The surface this binder covers is a long helical stretch of the methyl-accepting transducer domain-containing protein from Acidovorax. Alanine, leucine, valine and methionine make up much of it, with polar and charged side chains scattered among them. The binder, a 94-residue minibinder, lays three helices and a loop against it.

Target sequence: MGHSNNQLAMSASTVAGQGGDVVAEVVTTMKGINDSSKKIADIKAGTTMTEVVGAIRRVTDIMGEISAASSEQSTGVSQVGEAVTQMDQVTQQNAALVEEMAAAASSLSHQAQALVGAVAVFKLDARAFPSN

Starting binder: MTRQERLEQSTRDVVRMVRTGSGSPGEQRRAPLDHLDNIEAFANDLLAELAALPPPPNPGSPAAVATARRERAVAATLRDGLALVAELRREVLS

All structures and effects on binding described here are computational predictions, however plausible, and none has been measured. Each candidate is made from the reference, the best design so far, and compared with it. Mutations are always in the binder.

We begin with Gln4Tyr + Ile39Val + Ala43Phe + Glu49Met. Gln4 rests on the target's Ala104 and Ser107, and Glu49 on its Met101, while Ile39 and Ala43 only graze the area around its Leu108. The candidate ranks lower. It has no reliable placement on the target, so we cannot read new contacts or single out a cause.

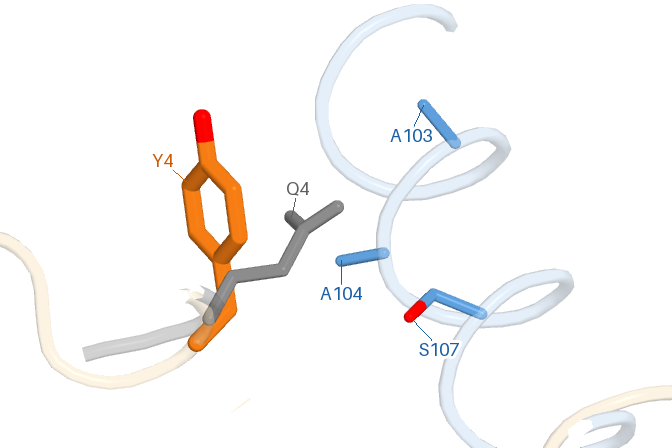
Gln4Tyr, overlaid on the reference pose by target Ala103, Ala104 and Ser107, with the old side chain gray, the new one orange and target residues blue. Dashes in these pictures mark polar contacts in a single prediction; the discussion ignores those that don't recur across predictions.

Next comes Leu7Asn + Leu36Tyr + Leu50Phe + Pro54Gln. Leu7 brushes target Leu108 and Gln111, Leu36 meets target Leu115, and Leu50 meets target Met101. Pro54 lies on the target's Val90, its backbone hydrogen-bonded to Asn94. Computed binding goes down, and the pose is uncertain. Replacing three leucines and a loop proline may disturb both the binder's fold and its fit.

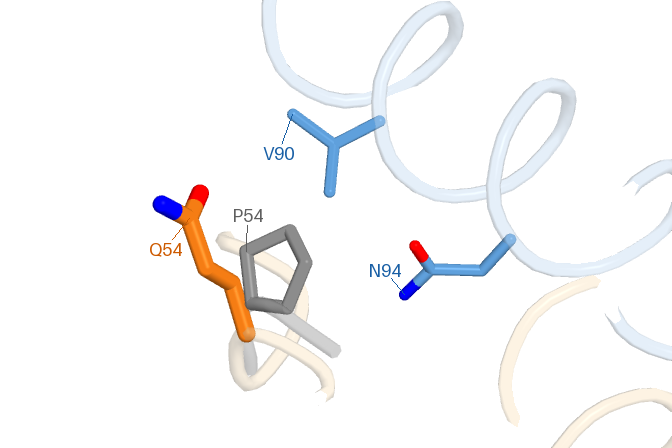
Pro54Gln, overlaid on the reference pose by target Val90 and Asn94.

In Gln4Arg + Thr11Asn + Pro25Ile + Thr77Ile, Gln4 again starts on target Ala104 and Ser107. Thr11 hydrogen-bonds to target Gln111, Thr77 touches target Ala105, and Pro25 has no steady partner. This candidate ranks higher and becomes the reference. Arg4 additionally reaches target Ala103. Asn11 stays against Gln111, whose hydrogen bond now comes from binder His35. Ile77 offers Ala105 a fully nonpolar neighbor, a plausible advantage, though the four mutations share the credit.

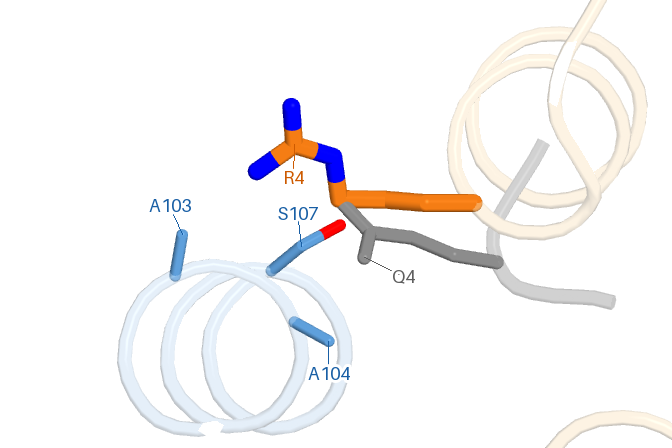
Gln4Arg beside target Ala103, Ala104 and Ser107.

Now consider Arg4Tyr + Leu36Ile + Arg70Tyr + Leu84Gln. Arg4 covers target Ala103, Ala104 and Ser107, while Leu36 and Leu84 contact target Leu115 and Ala112, respectively. Arg70 lies on the target's Val98 and forms a salt bridge with its Glu99. The modelled interface deteriorates sharply, leaving no dependable pose. Tyrosine cannot supply the salt bridge's positive charge, and glutamine makes a nonpolar contact polar. Either could contribute.

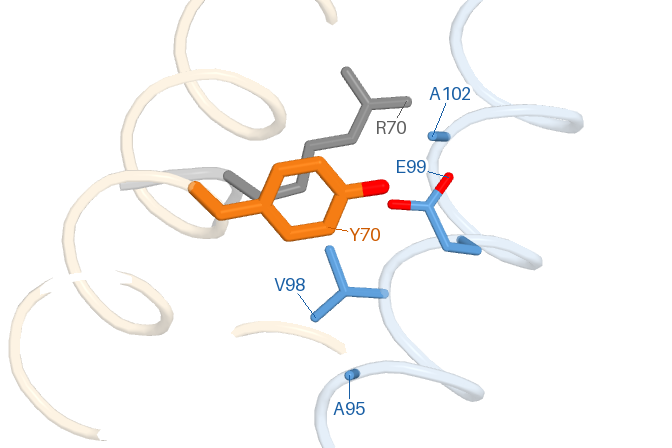
Arg70Tyr, overlaid on the reference pose by target Ala95, Val98, Glu99 and Ala102.

Leu50Gln changes a single residue, one that packs against the target's Met101. It is predicted to be strongly deleterious, and the binder no longer settles convincingly on the target. Glutamine is close to leucine in size, so polarity is the likely problem: an amide in a greasy environment gives up water without finding good hydrogen-bond partners.

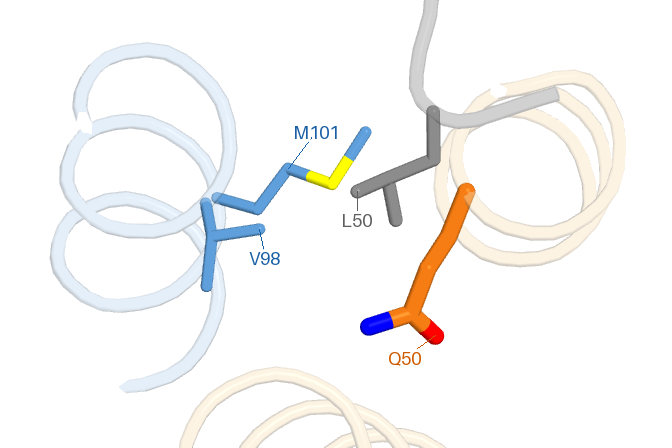
Leu50Gln beside target Val98 and Met101.

Arg4Lys + Leu36Gln + Leu50Asn + Glu71Val alters the residues touching, in order, the target's Ala103 to Ser107 patch, Leu115, Met101 and Val98. The candidate ranks far lower, with no trustworthy pose. An amide at position 50 could be enough to explain this, given the previous result, so we learn little about the other mutations.

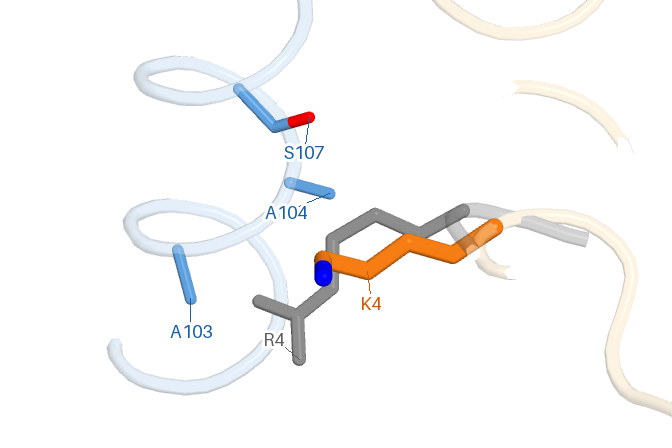
Arg4Lys, overlaid on the reference pose by target Ala103, Ala104 and Ser107.

Gly81Val adds a side chain in the third helix, where glycine makes no steady target contact. Computed binding goes up, and the mutation is carried forward. Val81 packs against target Leu108 and Ser109, although binder Arg4 loses touch with target Ala104. The valine probably fills a gap and buries nonpolar surface. Replacing a flexible glycine may also steady the helix.

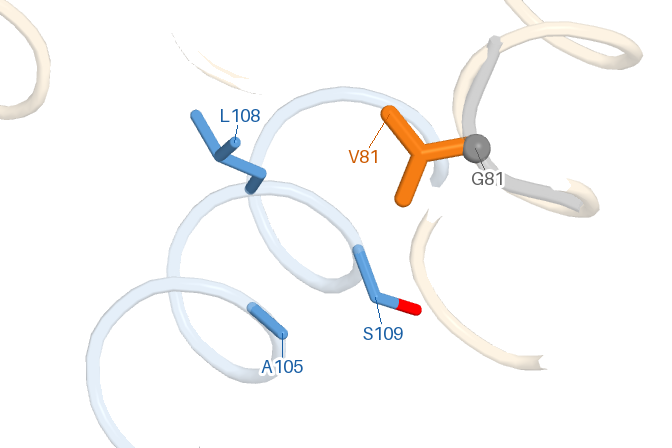
Gly81Val beside target Ala105, Leu108 and Ser109.

Arg4Gln + Asn11Thr + Arg16Ala restores two starting residues and shortens a third. In the reference, Arg4 touches target Ser107, Asn11 touches target Gln111, and Arg16 has no regular partner. Computed binding falls steeply. Yet Gln4 contacts both Ala104 and Ser107, and Thr11 regains its hydrogen bond to Gln111. Farther along the first helix, contacts with target Leu115, Ala118 and Val119 disappear, which may outweigh those gains. A recovered hydrogen bond does not guarantee a better design.

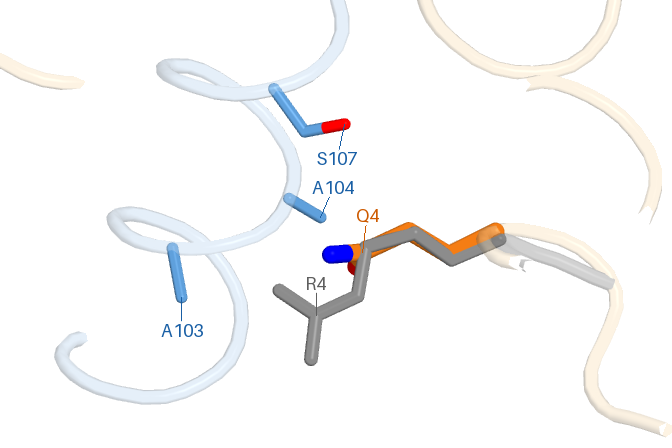
Arg4Gln beside target Ala103, Ala104 and Ser107.

Thr67Leu + Leu84Phe + Leu88Ile works along the third helix. Thr67 contacts target Asn94 and Ala95, Leu84 contacts target Ala112 and Gln113, and Leu88 spans the target's Ala112, Leu115, Val116 and Val119. The set is predicted to be neutral and is not kept. Leu67 adds target Thr91 and Val98, and Phe84 extends to target Val59, Ile62, Met63 and Val116. However, Ile88 retains only Val119, and the first helix sheds contacts. Gains and losses may simply cancel.

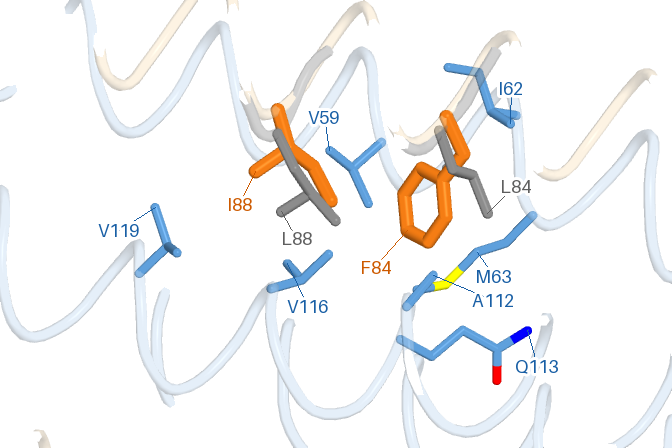
Leu84Phe and Leu88Ile, with the old binder overlaid on the new pose, by target Val59, Ile62, Met63, Ala112, Gln113, Val116 and Val119.

Glu8Gln removes the charge from a residue that hydrogen-bonds to the target's Ser107. The ranking hardly moves, and the reference stands. Gln8 makes the same bond, as we might expect, since a serine hydroxyl can pair with either an amide or a carboxylate.

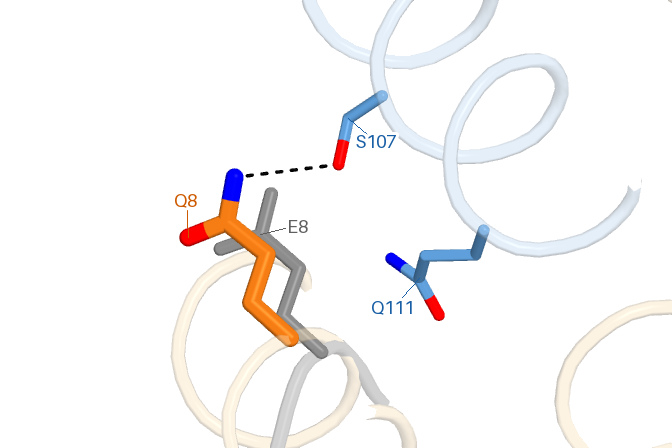
Glu8Gln beside target Ser107 and Gln111.

Take Val15Ala + Phe42Glu + Pro55Glu. Val15 sits against target Ala114, Leu115 and Ala118, Phe42 against target Ala104 and Leu108, and Pro55 just skims target Val90. The modelled interface improves, giving a new reference. Ala15 has no steady contact, Glu42 keeps only Leu108, and Glu55 remains peripheral, so their own contacts do not explain the gain. A resettling of the first helix might. Binder Leu7 now packs on target Ala104 and Leu108, and binder Ser10 hydrogen-bonds to target Gln111, while Glu8 loses its bond to Ser107.

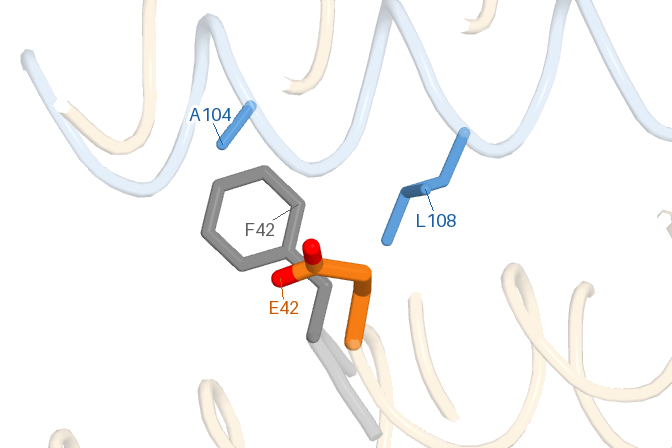
Phe42Glu beside target Ala104 and Leu108.

Leu7Arg acts on that leucine, which touches the target's Ala104, Ser107 and Leu108 and makes a backbone hydrogen bond with its Gln111. The candidate ranks much lower. Arg7 keeps Ala104 and Ser107 but loses Leu108 and the hydrogen bond. A long, charged side chain seems poorly suited to this largely nonpolar spot.

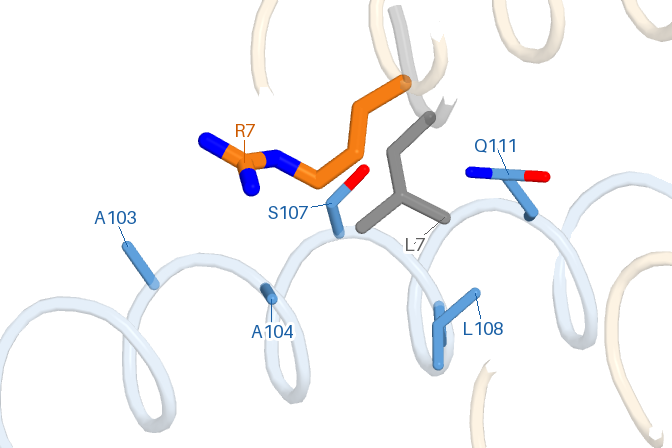
Leu7Arg beside target Ala103, Ala104, Ser107, Leu108 and Gln111.

In Asn11His + Gln28Met + Val81Ile, the outgoing residues contact target Gln111, Phe122, and the Leu108 and Ser109 pair, respectively. The combination is predicted to be deleterious. Met28 and Ile81 keep the same partners, but His11 only brushes target Gln111 and Ala114, and binder Ser10 and Val14 lose their contacts with Gln111. Disruption there is a possible cause, although crowding by Ile81 cannot be excluded.

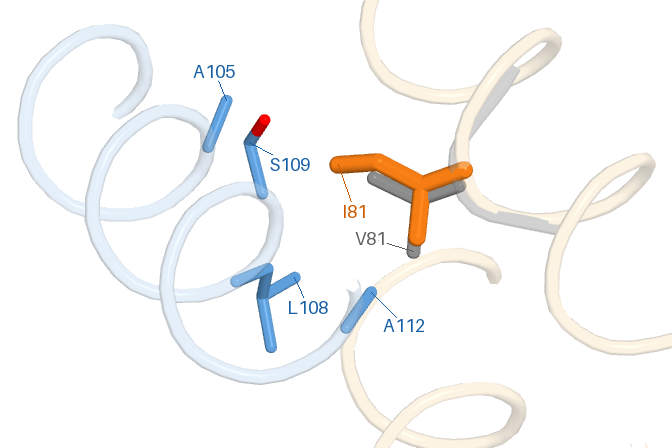
Val81Ile beside target Ala105, Leu108, Ser109 and Ala112.

Pro32Leu + Arg72Ile replaces a proline that scarcely reaches target Leu115 and an arginine with no steady target contact. Computed binding rises, and both mutations are kept. Leu32 packs on target Val119 and Phe122, while Ile72 makes no regular contact. The pose also shifts: binder Glu8 regains its bond to target Ser107, while Leu7 loses target Ala104 and Leu108, and Ser10 loses its bond to Gln111. New hydrophobic packing by Leu32, perhaps with a more regular helix, is the likeliest explanation, but it is not tested alone.

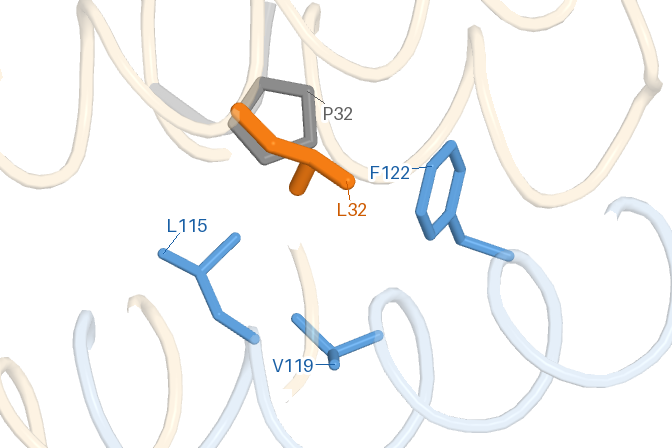
Pro32Leu beside target Leu115, Val119 and Phe122.

Next is Arg4Ile + Arg16Ala + Glu42Phe. Arg4 now only grazes target Ala103, Ala104 and Ser107, Arg16 still lacks a partner, and Glu42 lies on target Leu108. Computed binding is essentially unchanged, so the reference stays. Ile4 touches Ser107 and Leu108, and binder Phe42 and Ile39 also meet Leu108. More hydrophobic coverage here brings no net benefit, and Glu42 appears dispensable in this setting.

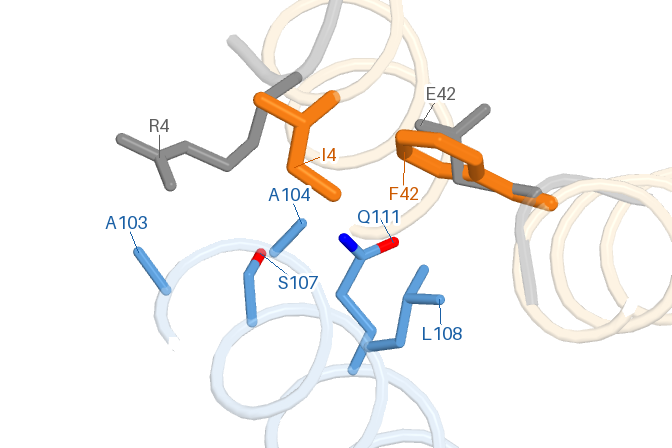
Arg4Ile and Glu42Phe beside target Ala103, Ala104, Ser107, Leu108 and Gln111.

Glu8Ala truncates the side chain that hydrogen-bonds to target Ser107. The predicted effect is neutral, and the mutation is not adopted. Ala8 loses the bond and makes only a glancing contact with target Gln111. Together with Glu8Gln, this suggests that the bond is worth little, perhaps because water can replace it.

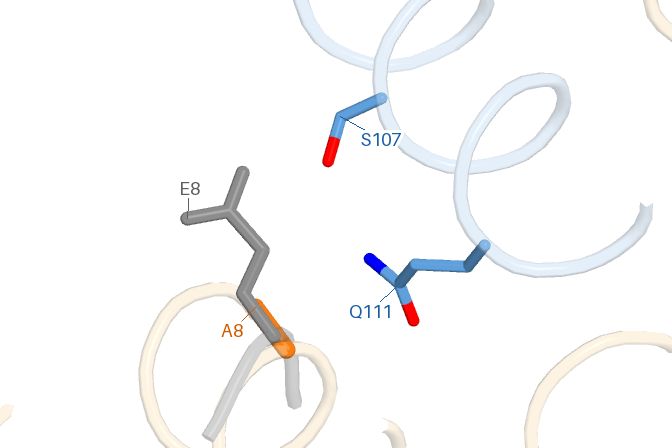
Glu8Ala beside target Ser107 and Gln111.

Ala15Pro changes a residue in faint contact with target Leu115 and Ala118. The candidate ranks about level with the reference, which is retained. Pro15 stays just as marginal, and binder Asn11 loses its contact with Leu115. Proline usually strains a helix, and the contacts do not explain why it is tolerated here.

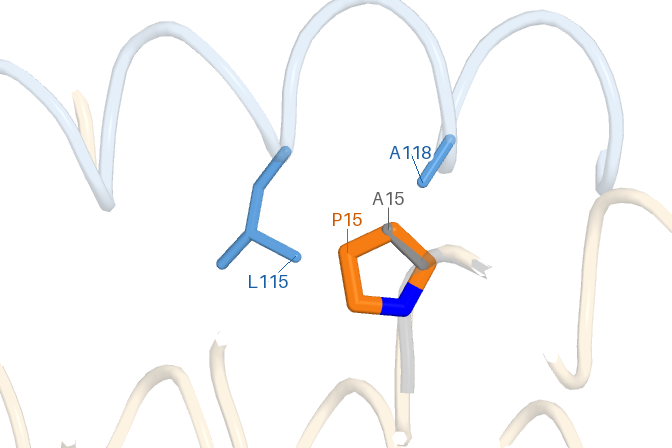
Ala15Pro beside target Leu115 and Ala118.

The best design overall is therefore the reference established by Pro32Leu + Arg72Ile, which also carries Gln4Arg + Thr11Asn + Val15Ala + Pro25Ile + Phe42Glu + Pro55Glu + Thr77Ile + Gly81Val. It ranks far higher than the start, and its interface is predicted with confidence.

Final binder: MTRRERLEQSNRDVARMVRTGSGSIGEQRRALLDHLDNIEAEANDLLAELAALPEPPNPGSPAAVATARREIAVAAILRDVLALVAELRREVLS

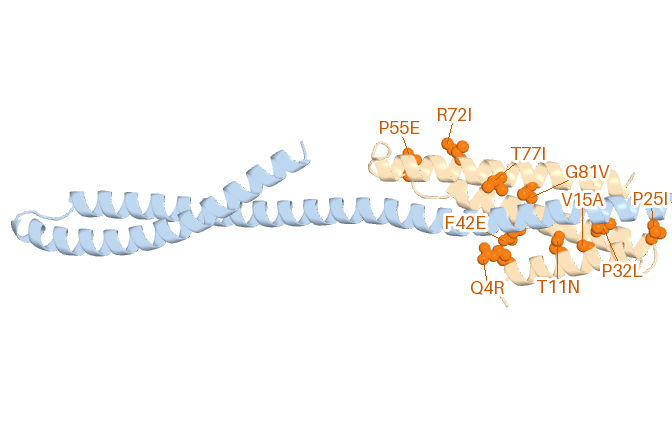
The whole final complex, with the target pale blue, the binder pale orange and side chains that differ from the start shown as orange spheres.

What, then, does this target want? The predictions favor a long run of aliphatic side chains fitted against its helix. The clearest cases are binder Leu50 on target Met101 and binder Val81 on target Leu108 and Ser109, each supported by a single mutation. Binder Leu32 on target Val119 and Phe122 is favored as part of a pair. Binder Leu36, Val74, Ile77, Leu78, Leu84 and Leu88 continue the nonpolar strip, and Pro54 and Pro57 cover the target's Val90 end, though their individual contributions are not established.

Charged binder residues find partners on either flank of this strip, Arg70 with target Glu99 and Glu91 with target Lys123. These salt bridges persist in the final model and seem sensible to keep. Binder position 8 is permissive, accepting glutamate, glutamine or alanine.

The predictions argue against a polar amide at binder position 50 or arginine at position 7, and the combinations that replace Leu36 or put tyrosine at position 4 all rank lower. Extra bulk or hydrophobicity is not rewarded automatically. The favored approach is to fill real gaps with modest nonpolar side chains while preserving the packing along the rest of the target's helix.